Designing a nanobody against a plant small ubiquitin-related modifier

The site on this target mixes two kinds of chemistry. A strand bearing aromatic and aliphatic side chains lies beside a helix bearing both positive and negative charges, so a binder has to cover greasy surface while accommodating charged groups that are costly to take out of water. The target is a small ubiquitin-related modifier (SUMO) from land plants, and the binder is a nanobody of 123 residues. Every structure and effect here comes from predicting and comparing interfaces, and none is measured.

Target sequence: MSATGNVGGGGPEEDKKPADQANHINLKVKGQDGNEVFFRIKRSTQMRKLMNAYCDRQSVDLNSIAFLFDGRRLRGEQTPDELEMEDGDEIDAMLHQTGGAE

Starting nanobody: DVQLVESGGGLVQPGGSLRLSCAASGFTIKYYIMGWFRQAPGKEREFIGGIDEDGDVTYYAVSVKGRFTISRDNSKNTLYLQMNSLRPEDTAVYYCAAWYTGGDSGRIIIMYWGQGTLVTVSS

Modelled complex:
Amino acid sequence: MSATGNVGGGGPEEDKKPADQANHINLKVKGQDGNEVFFRIKRSTQMRKLMNAYCDRQSVDLNSIAFLFDGRRLRGEQTPDELEMEDGDEIDAMLHQTGGAE
Amino acid sequence: DVQLVESGGGLVQPGGSLRLSCAASGFTIKYYIMGWFRQAPGKEREFIGGIDEDGDVTYYAVSVKGRFTISRDNSKNTLYLQMNSLRPEDTAVYYCAAWYTGGDSGRIIIMYWGQGTLVTVSS
Repeated sequence: MSATGNVGGGGPEEDKKPADQANHINLKVKGQDGNEVFFRIKRSTQMRKLMNAYCDRQSVDLNSIAFLFDGRRLRGEQTPDELEMEDGDEIDAMLHQTGGAE
Repeated sequence: DVQLVESGGGLVQPGGSLRLSCAASGFTIKYYIMGWFRQAPGKEREFIGGIDEDGDVTYYAVSVKGRFTISRDNSKNTLYLQMNSLRPEDTAVYYCAAWYTGGDSGRIIIMYWGQGTLVTVSS
């Protein structure tokens, strides 16, 4: 017999935010030429997906573009959560010429 | 035979909406990244947007941001493009494409192309 004396409750507890409901963000990637690509991704999605999509638009190899957030170079396995990105954040895409990545 | 066949093109008034479909046969789309391109008369082909295998990521060119929405239904083996707030400059032949990423150092290589469907936006 369930407790019929429960007078306060509405339905099931819904106050918790599942990570999934709060975890989509919009990001803009800006090239040195002013080109922009608009993304919608989950905060748990690897940045490689964004990087690949951007490079397709630019017709360049992934390895020829440096992606920067707050001046830091992004790696493909990182996620928006790990980088503490928020909705509307901007990423700079820069064609690197060469130079050792040392 | 592997094919991508677009449908749903036609004549529409400015401000109107149109939904394109791209039906795949001979392969299952669930393993592929998919997207849409368009080519207006006398212009180069333009990438307008894409969607990953799971639908977790969609992305769009600025020219269609906020007006176009890409979706997929893997159970129907079909890709969709919802076009809203259409403008005369959206007039083009629209192409569906499917591809997969060539890994860390690879370029995205378009594996399959559709034959195109014409969209004309005119008053």

Numbering runs sequentially along each chain and follows no antibody scheme. In the starting model, the binder's CDR2 lies along the target strand, with binder Thr58 and framework Tyr60 making backbone hydrogen bonds to target Arg40 and Phe38, respectively. Binder Val57 and Tyr59 cover the adjoining hydrophobic surface, while binder Asp52 and Asp56 form salt bridges to target Lys49 and Lys42, in that order. The binder's framework Lys65 rests against target Phe38, and its CDR3 residue Ile108 against the target's own Asp56. Each variant is made from and compared with the incumbent, the best design so far, which at first is the starting nanobody.

As far as predicted binding goes, Y59N is detrimental. In the incumbent, the ring of Tyr59 in CDR2 lies against target Val37, Phe39 and Ala53, spanning strand and helix. With asparagine there, the binder cannot be placed reliably on the target. A short polar amide is probably unable to cover the surface that the ring covers.

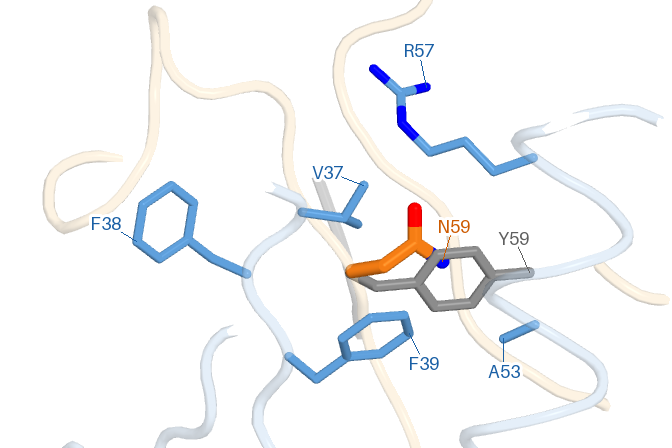
Y59N is shown near target Val37, Phe39 and Ala53, with the old side chain in gray, the new one in orange and target residues in blue. Here and below, any dashes link polar atoms that lie close in one sampled model; the description keeps to bonds found in a majority of the models.

Here is the prediction for D56I: binding is down. Binder Asp56 in CDR2 pairs with target Lys42, and the isoleucine variant has no well-defined bound position. The likely cost is the exchange of a carboxylate for a hydrocarbon that offers the lysine no countercharge.

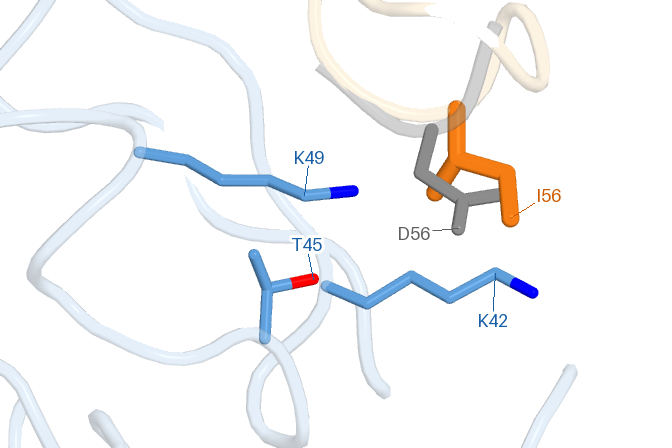
D56I is laid onto the incumbent's pose, beside target Lys42, Thr45 and Lys49.

Introduced into the binder, T58W gives a predicted affinity that is compromised. Thr58 in CDR2 bonds to target Arg40 through its backbone, which tryptophan could do in principle, yet the variant's docking is uncertain. Threonine suits an extended strand, and a bulky indole may disturb that shape or crowd the two chains where they meet.

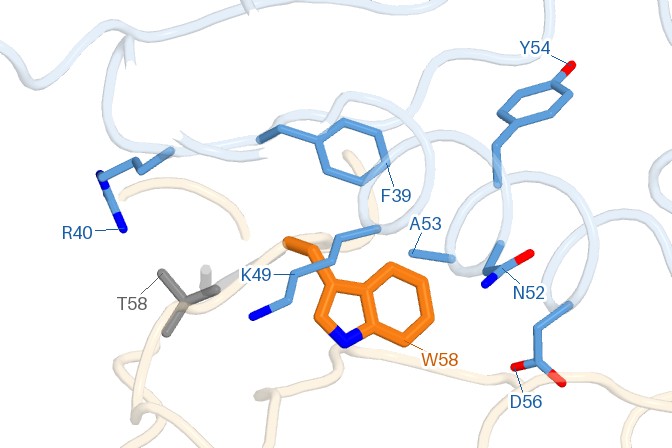
T58W is laid onto the incumbent's pose, with target Phe39, Arg40 and Ala53 among the residues drawn.

V57Q is predicted to weaken binding to the target. Val57 in CDR2 nestles among target Phe39, Ile41 and Lys49, whereas the glutamine variant yields no dependable complex. A longer side chain with a polar tip presumably suits this largely nonpolar spot less well than compact valine.

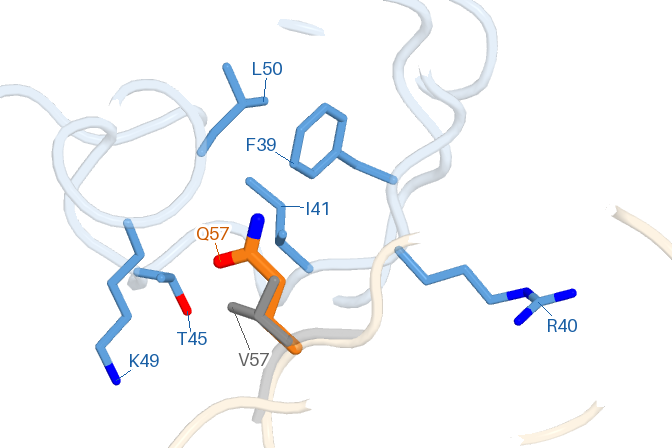
V57Q is overlaid on the incumbent's pose near target Phe39, Ile41 and Lys49.

With D54W, computed binding comes out weaker than for the incumbent. Asp54 in CDR2 only grazes target Lys49, but with tryptophan in its place the binding arrangement becomes unclear. So light a contact does not explain the loss well. The negative charge may attract the lysine from a distance, or the indole may be hard to accommodate.

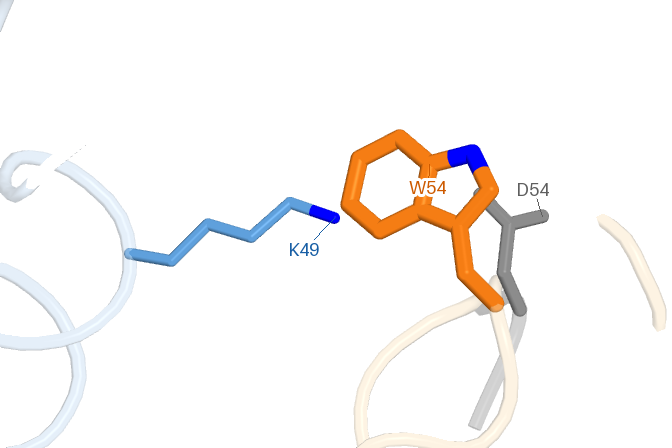
D54W is overlaid on the incumbent's pose beside target Lys49.

The Y59D variant is expected to bind the target less tightly than the incumbent. It removes the CDR2 ring that covers target Val37, Phe39 and Ala53, and no trustworthy placement remains. Neutral asparagine and charged aspartate both lose here, which points to the missing ring as the shared cause.

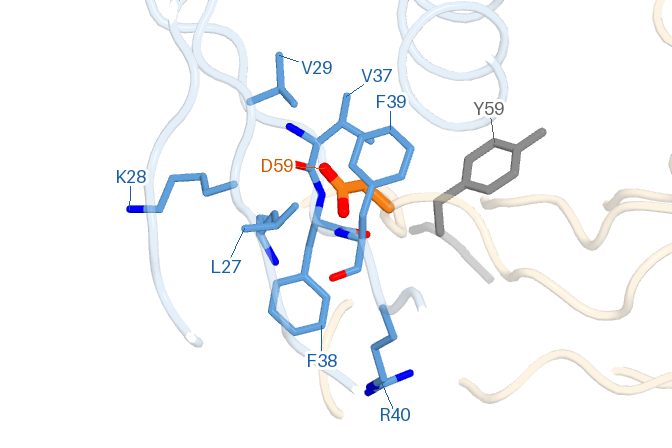
Y59D is laid onto the incumbent's pose near target Val37, Phe38 and Phe39.

For modelled binding to the target, I110E is beneficial. Neither isoleucine nor glutamate at this CDR3 position keeps a lasting contact with the target, and nearby binder Ile108 no longer sits snugly against target Asp56. The contacts do not account for the gain, though a change in how the loop settles is possible. I110E is carried forward in the new incumbent.

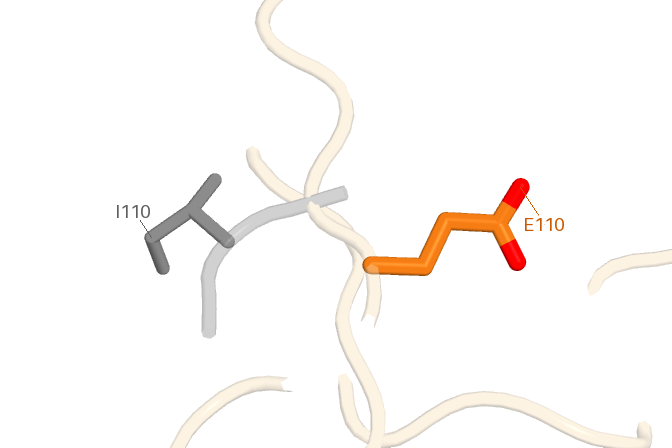
I110E is shown with the old binder laid onto the new pose and no target residue close enough to draw.

The computed call for V57W is that binding is sharply down. The valine fits against target Phe39, Ile41 and Lys49, while the tryptophan variant finds no convincing way to dock. Taken with V57Q, this suggests that the space is small and that hydrophobic character alone is not enough at this CDR2 position.

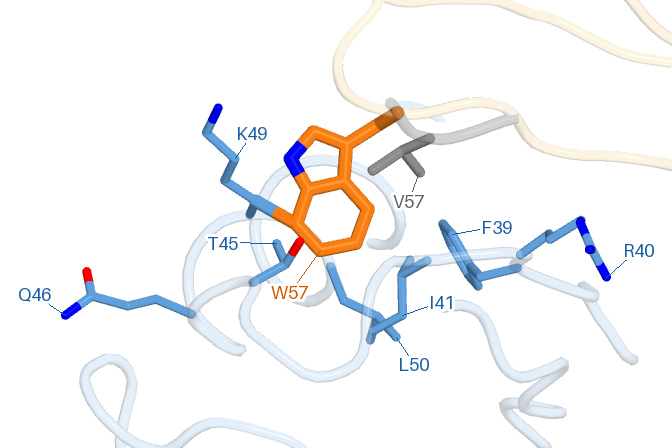
V57W is shown among target residues including Phe39, Ile41 and Lys49.

Placed in the incumbent, D54L gives a modelled affinity that is badly compromised. In the design carrying I110E, binder Asp54 forms a salt bridge with target Lys49. Leucine cannot make that pair, and the variant's position on the target is unresolved. Both hydrophobic replacements lose, so the carboxylate appears to be what matters.

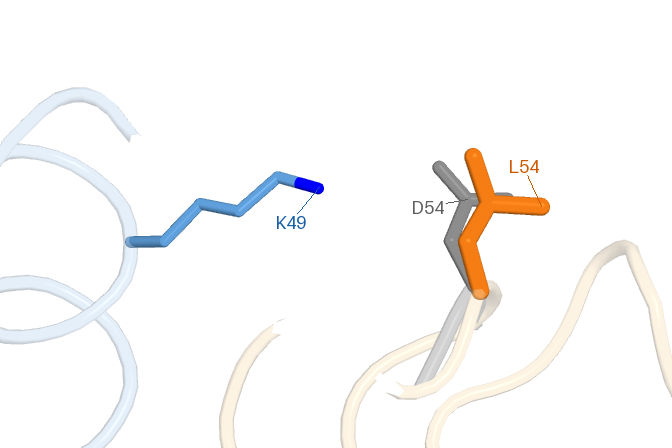
D54L is shown beside target Lys49.

D52E+V57D greatly weakens predicted binding. Before these CDR2 edits, Asp52 pairs with target Lys49 and Val57 contacts target Phe39, Ile41 and Lys49; afterwards there is no reliable interface to inspect. Glutamate keeps the charge but extends its reach, while aspartate brings a charge to a mostly hydrophobic spot. The second looks the more costly, but this variant cannot separate them.

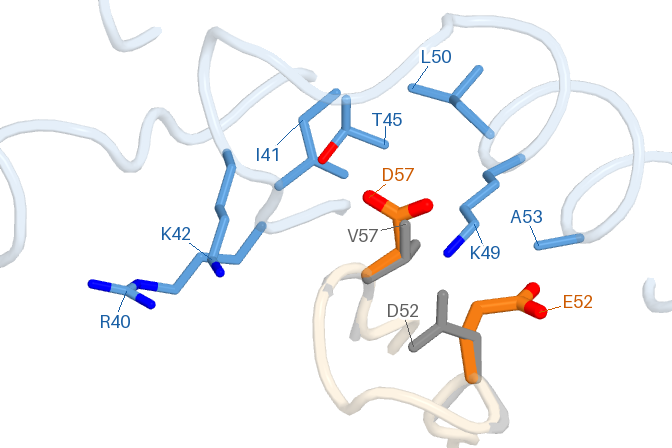
D52E+V57D is laid onto the incumbent's pose near target Ile41, Lys42 and Lys49.

With I108R, predicted binding comes out much stronger than for the incumbent. Ile108 in CDR3 by now only brushes target Asp56, on the helix, and arginine forms a salt bridge with that residue. A long, positively charged side chain suits a carboxylate as isoleucine cannot, which is the likely source of the gain. The incumbent now carries I108R+I110E.

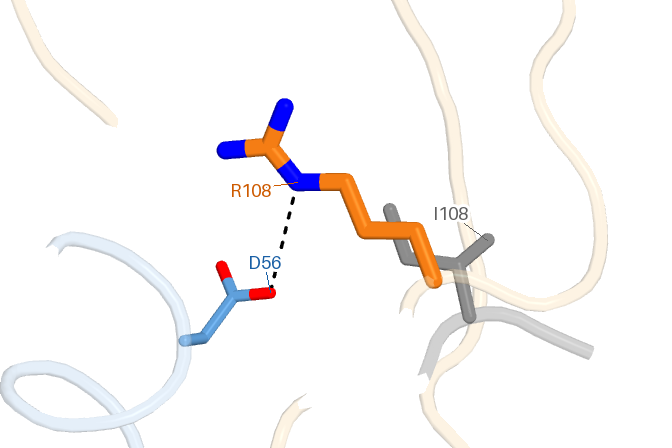
I108R is shown with target Asp56.

The W99D+T101L variant is predicted to bind far less tightly than the incumbent. In CDR3, Trp99 lies against target Asp56 and hydrogen-bonds to it, and Thr101 also touches it. Both replacements stay in contact, but Asp99 gives up the hydrogen bond and sets one negative charge next to another. That repulsion is a plausible cause, although the leucine is not tested alone. A new backbone hydrogen bond between binder Ser105 and target Leu62 does not make up the difference.

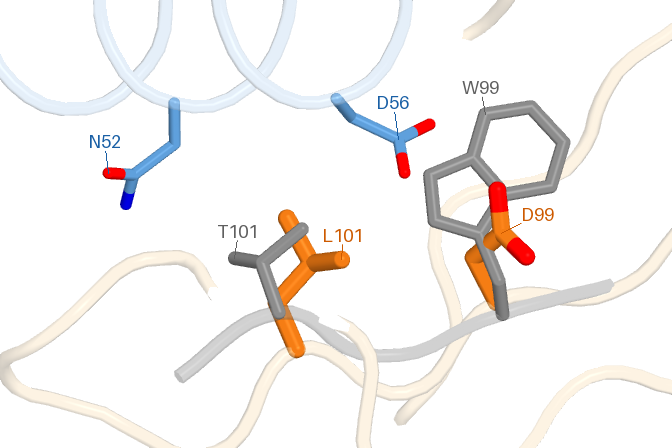
W99D+T101L is shown near target Asn52 and Asp56, with the old binder laid onto the new pose.

As far as computed binding goes, D56Q is strongly detrimental. In the current incumbent, binder Asp56 makes salt bridges to both Lys42 and Lys49 of the target. Glutamine merely leans against Lys49. Since the side chain remains polar and in contact, the result suggests that this CDR2 position needs the negative charge itself.

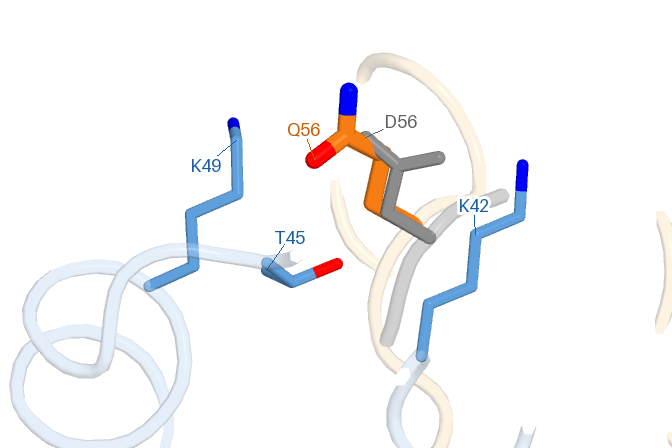
D56Q is shown with target Lys42, Thr45 and Lys49.

Here is the prediction for K30S: binding is essentially flat. Position 30 is in the binder's CDR1, and neither lysine nor serine engages the target consistently. Removing a positive charge here seems to matter little, and the edit is not kept.

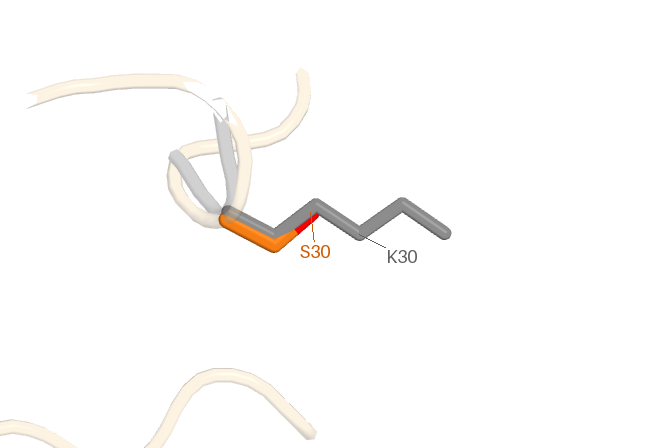
K30S is shown with no target residue near enough to draw.

Introduced together, Y32F+Y100K give an expected affinity that is improved. The first edit removes a hydroxyl in CDR1, and the second trades an aromatic ring for a flexible, positive side chain in CDR3. Neither position holds a contact with the target before or after, so the gain is unexplained and cannot be assigned to one edit. Both join I108R+I110E in the incumbent.

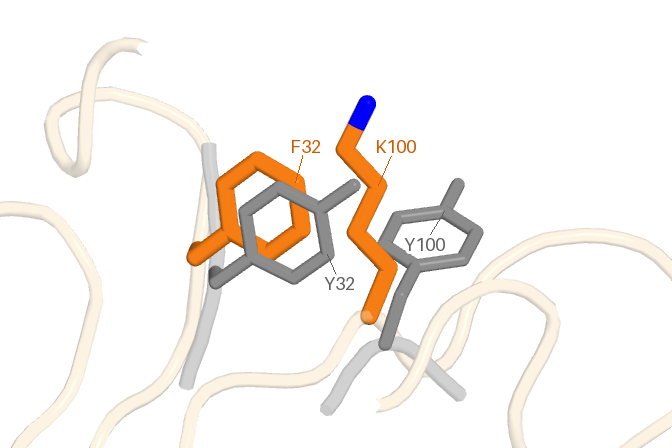
Y32F+Y100K is shown with no target residue within drawing range.

D56N+Y59F is computed to weaken binding severely. In this incumbent, binder Asp56 pairs with target Lys49, and binder Tyr59 still covers target Val37, Phe39 and Ala53. These CDR2 edits largely preserve shape, removing a charge and a hydroxyl, yet the complex can no longer be modelled with confidence. Loss of the charge would fit the results for D56I and D56Q. Whether phenylalanine alone is tolerated at position 59 remains unknown.

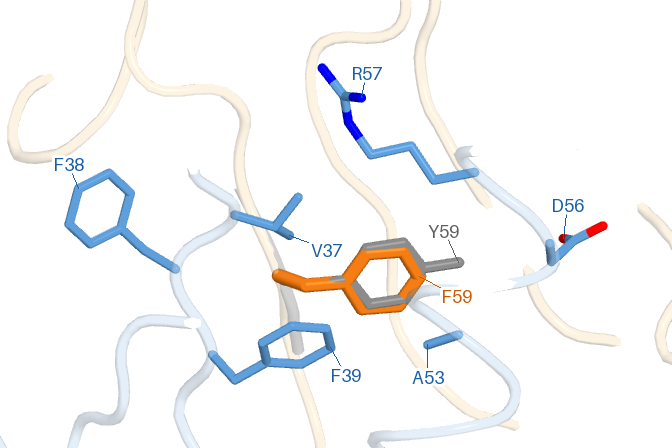
The Y59F edit is shown near target Val37, Phe39 and Ala53.

With D104G+M111S, modelled binding comes out stronger than for the incumbent. Both edits are in CDR3. Asp104 has no persistent partner on the target, whereas Gly104 makes a backbone hydrogen bond to the backbone of target Leu62. Position 111 stays out of regular contact as either methionine or serine. Glycine's flexibility may let the loop approach the target, but the serine may contribute too, and both edits pass into the incumbent.

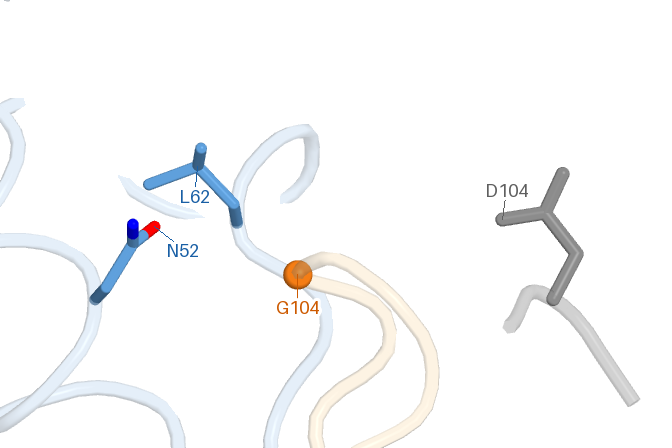
The D104G edit is shown with target Asn52 and Leu62, with the old binder laid onto the new pose.

The S105T variant is expected to bind about as tightly as the incumbent. Ser105 in CDR3 only skims target Val60 and Asp61, and threonine does the same. The added methyl group apparently finds little to cover, and serine stays.

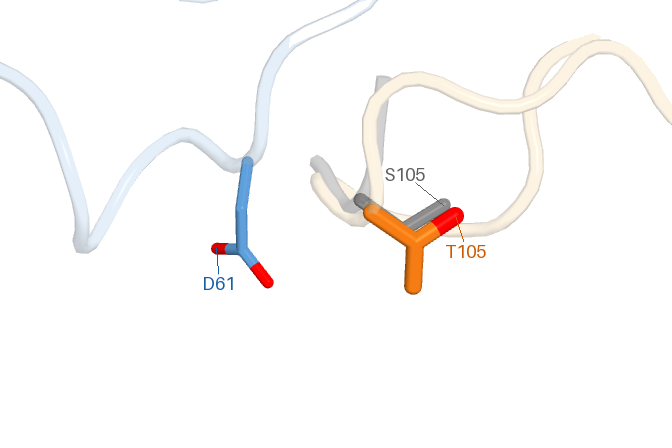
S105T is shown beside target Asp61.

For predicted binding to the target, S105R is roughly neutral. Arginine could in principle pair with target Asp61, but like serine it makes only glancing contact with that residue and target Val60. A nearby opposite charge seems to offer little here without a salt bridge, and the incumbent is unchanged.

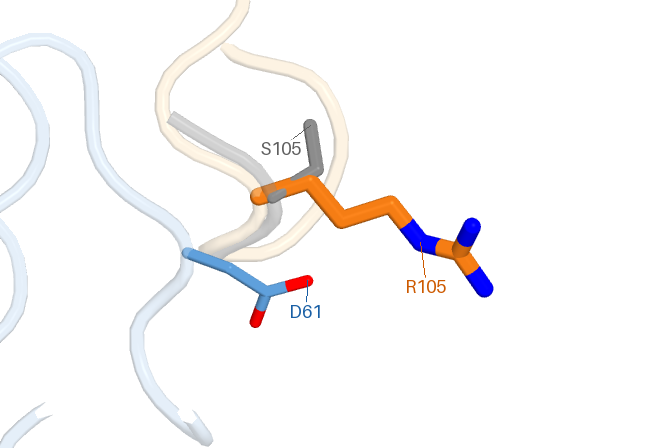
S105R is shown beside target Asp61.

The best design overall is the last incumbent, Y32F+Y100K+D104G+I108R+I110E+M111S. It is predicted to bind far better than the starting nanobody, and its interface is modelled with confidence.

Final sequence: DVQLVESGGGLVQPGGSLRLSCAASGFTIKYFIMGWFRQAPGKEREFIGGIDEDGDVTYYAVSVKGRFTISRDNSKNTLYLQMNSLRPEDTAVYYCAAWKTGGGSGRRIESYWGQGTLVTVSS

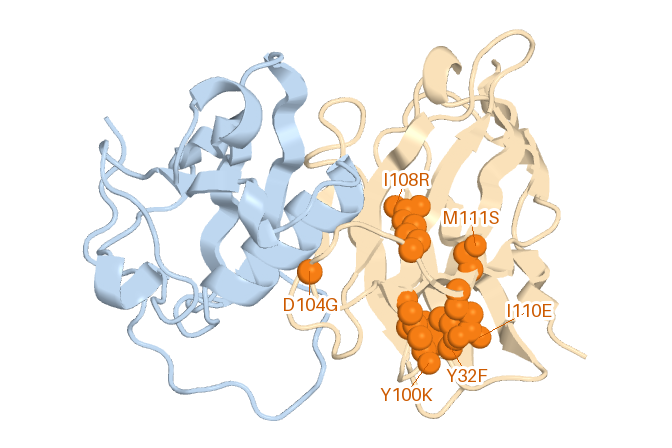
The whole final complex is shown with the target in pale blue, the binder in pale orange and the side chains that differ from the start as orange spheres.

Against this target, the predictions favor a binder that pairs its backbone with the target strand, through Thr58 and Tyr60, and fits the hydrophobic surface alongside. That means a compact nonpolar side chain at binder position 57, facing target Phe39 and Ile41, and tyrosine at 59, over target Val37, Phe39 and Ala53. They also favor aspartates at binder positions 52, 54 and 56, all of which pair with target Lys49 in the final model. The binder's framework adds contacts that no variant tests, with Val62 and Lys65 against target Phe38 and Phe47 against target Arg57.

In CDR3, the predictions favor side chains that complement target Asp56. Binder Arg108 supplies a salt bridge and is preferred even though it ends up near the like charge of target Arg57, while binder Trp99 supplies a hydrogen bond and, with Thr101, close packing. Glycine at binder position 104 makes a backbone bond to target Leu62, though its benefit is seen only together with M111S. I110E and the pair Y32F+Y100K are favored for reasons the contacts do not reveal. What the predictions advise against is removing the negative charge at binder position 54 or 56, putting a larger or polar side chain at 57, adding tryptophan's bulk at 58, replacing the ring at 59 with a small polar group and, probably, placing an acid next to target Asp56.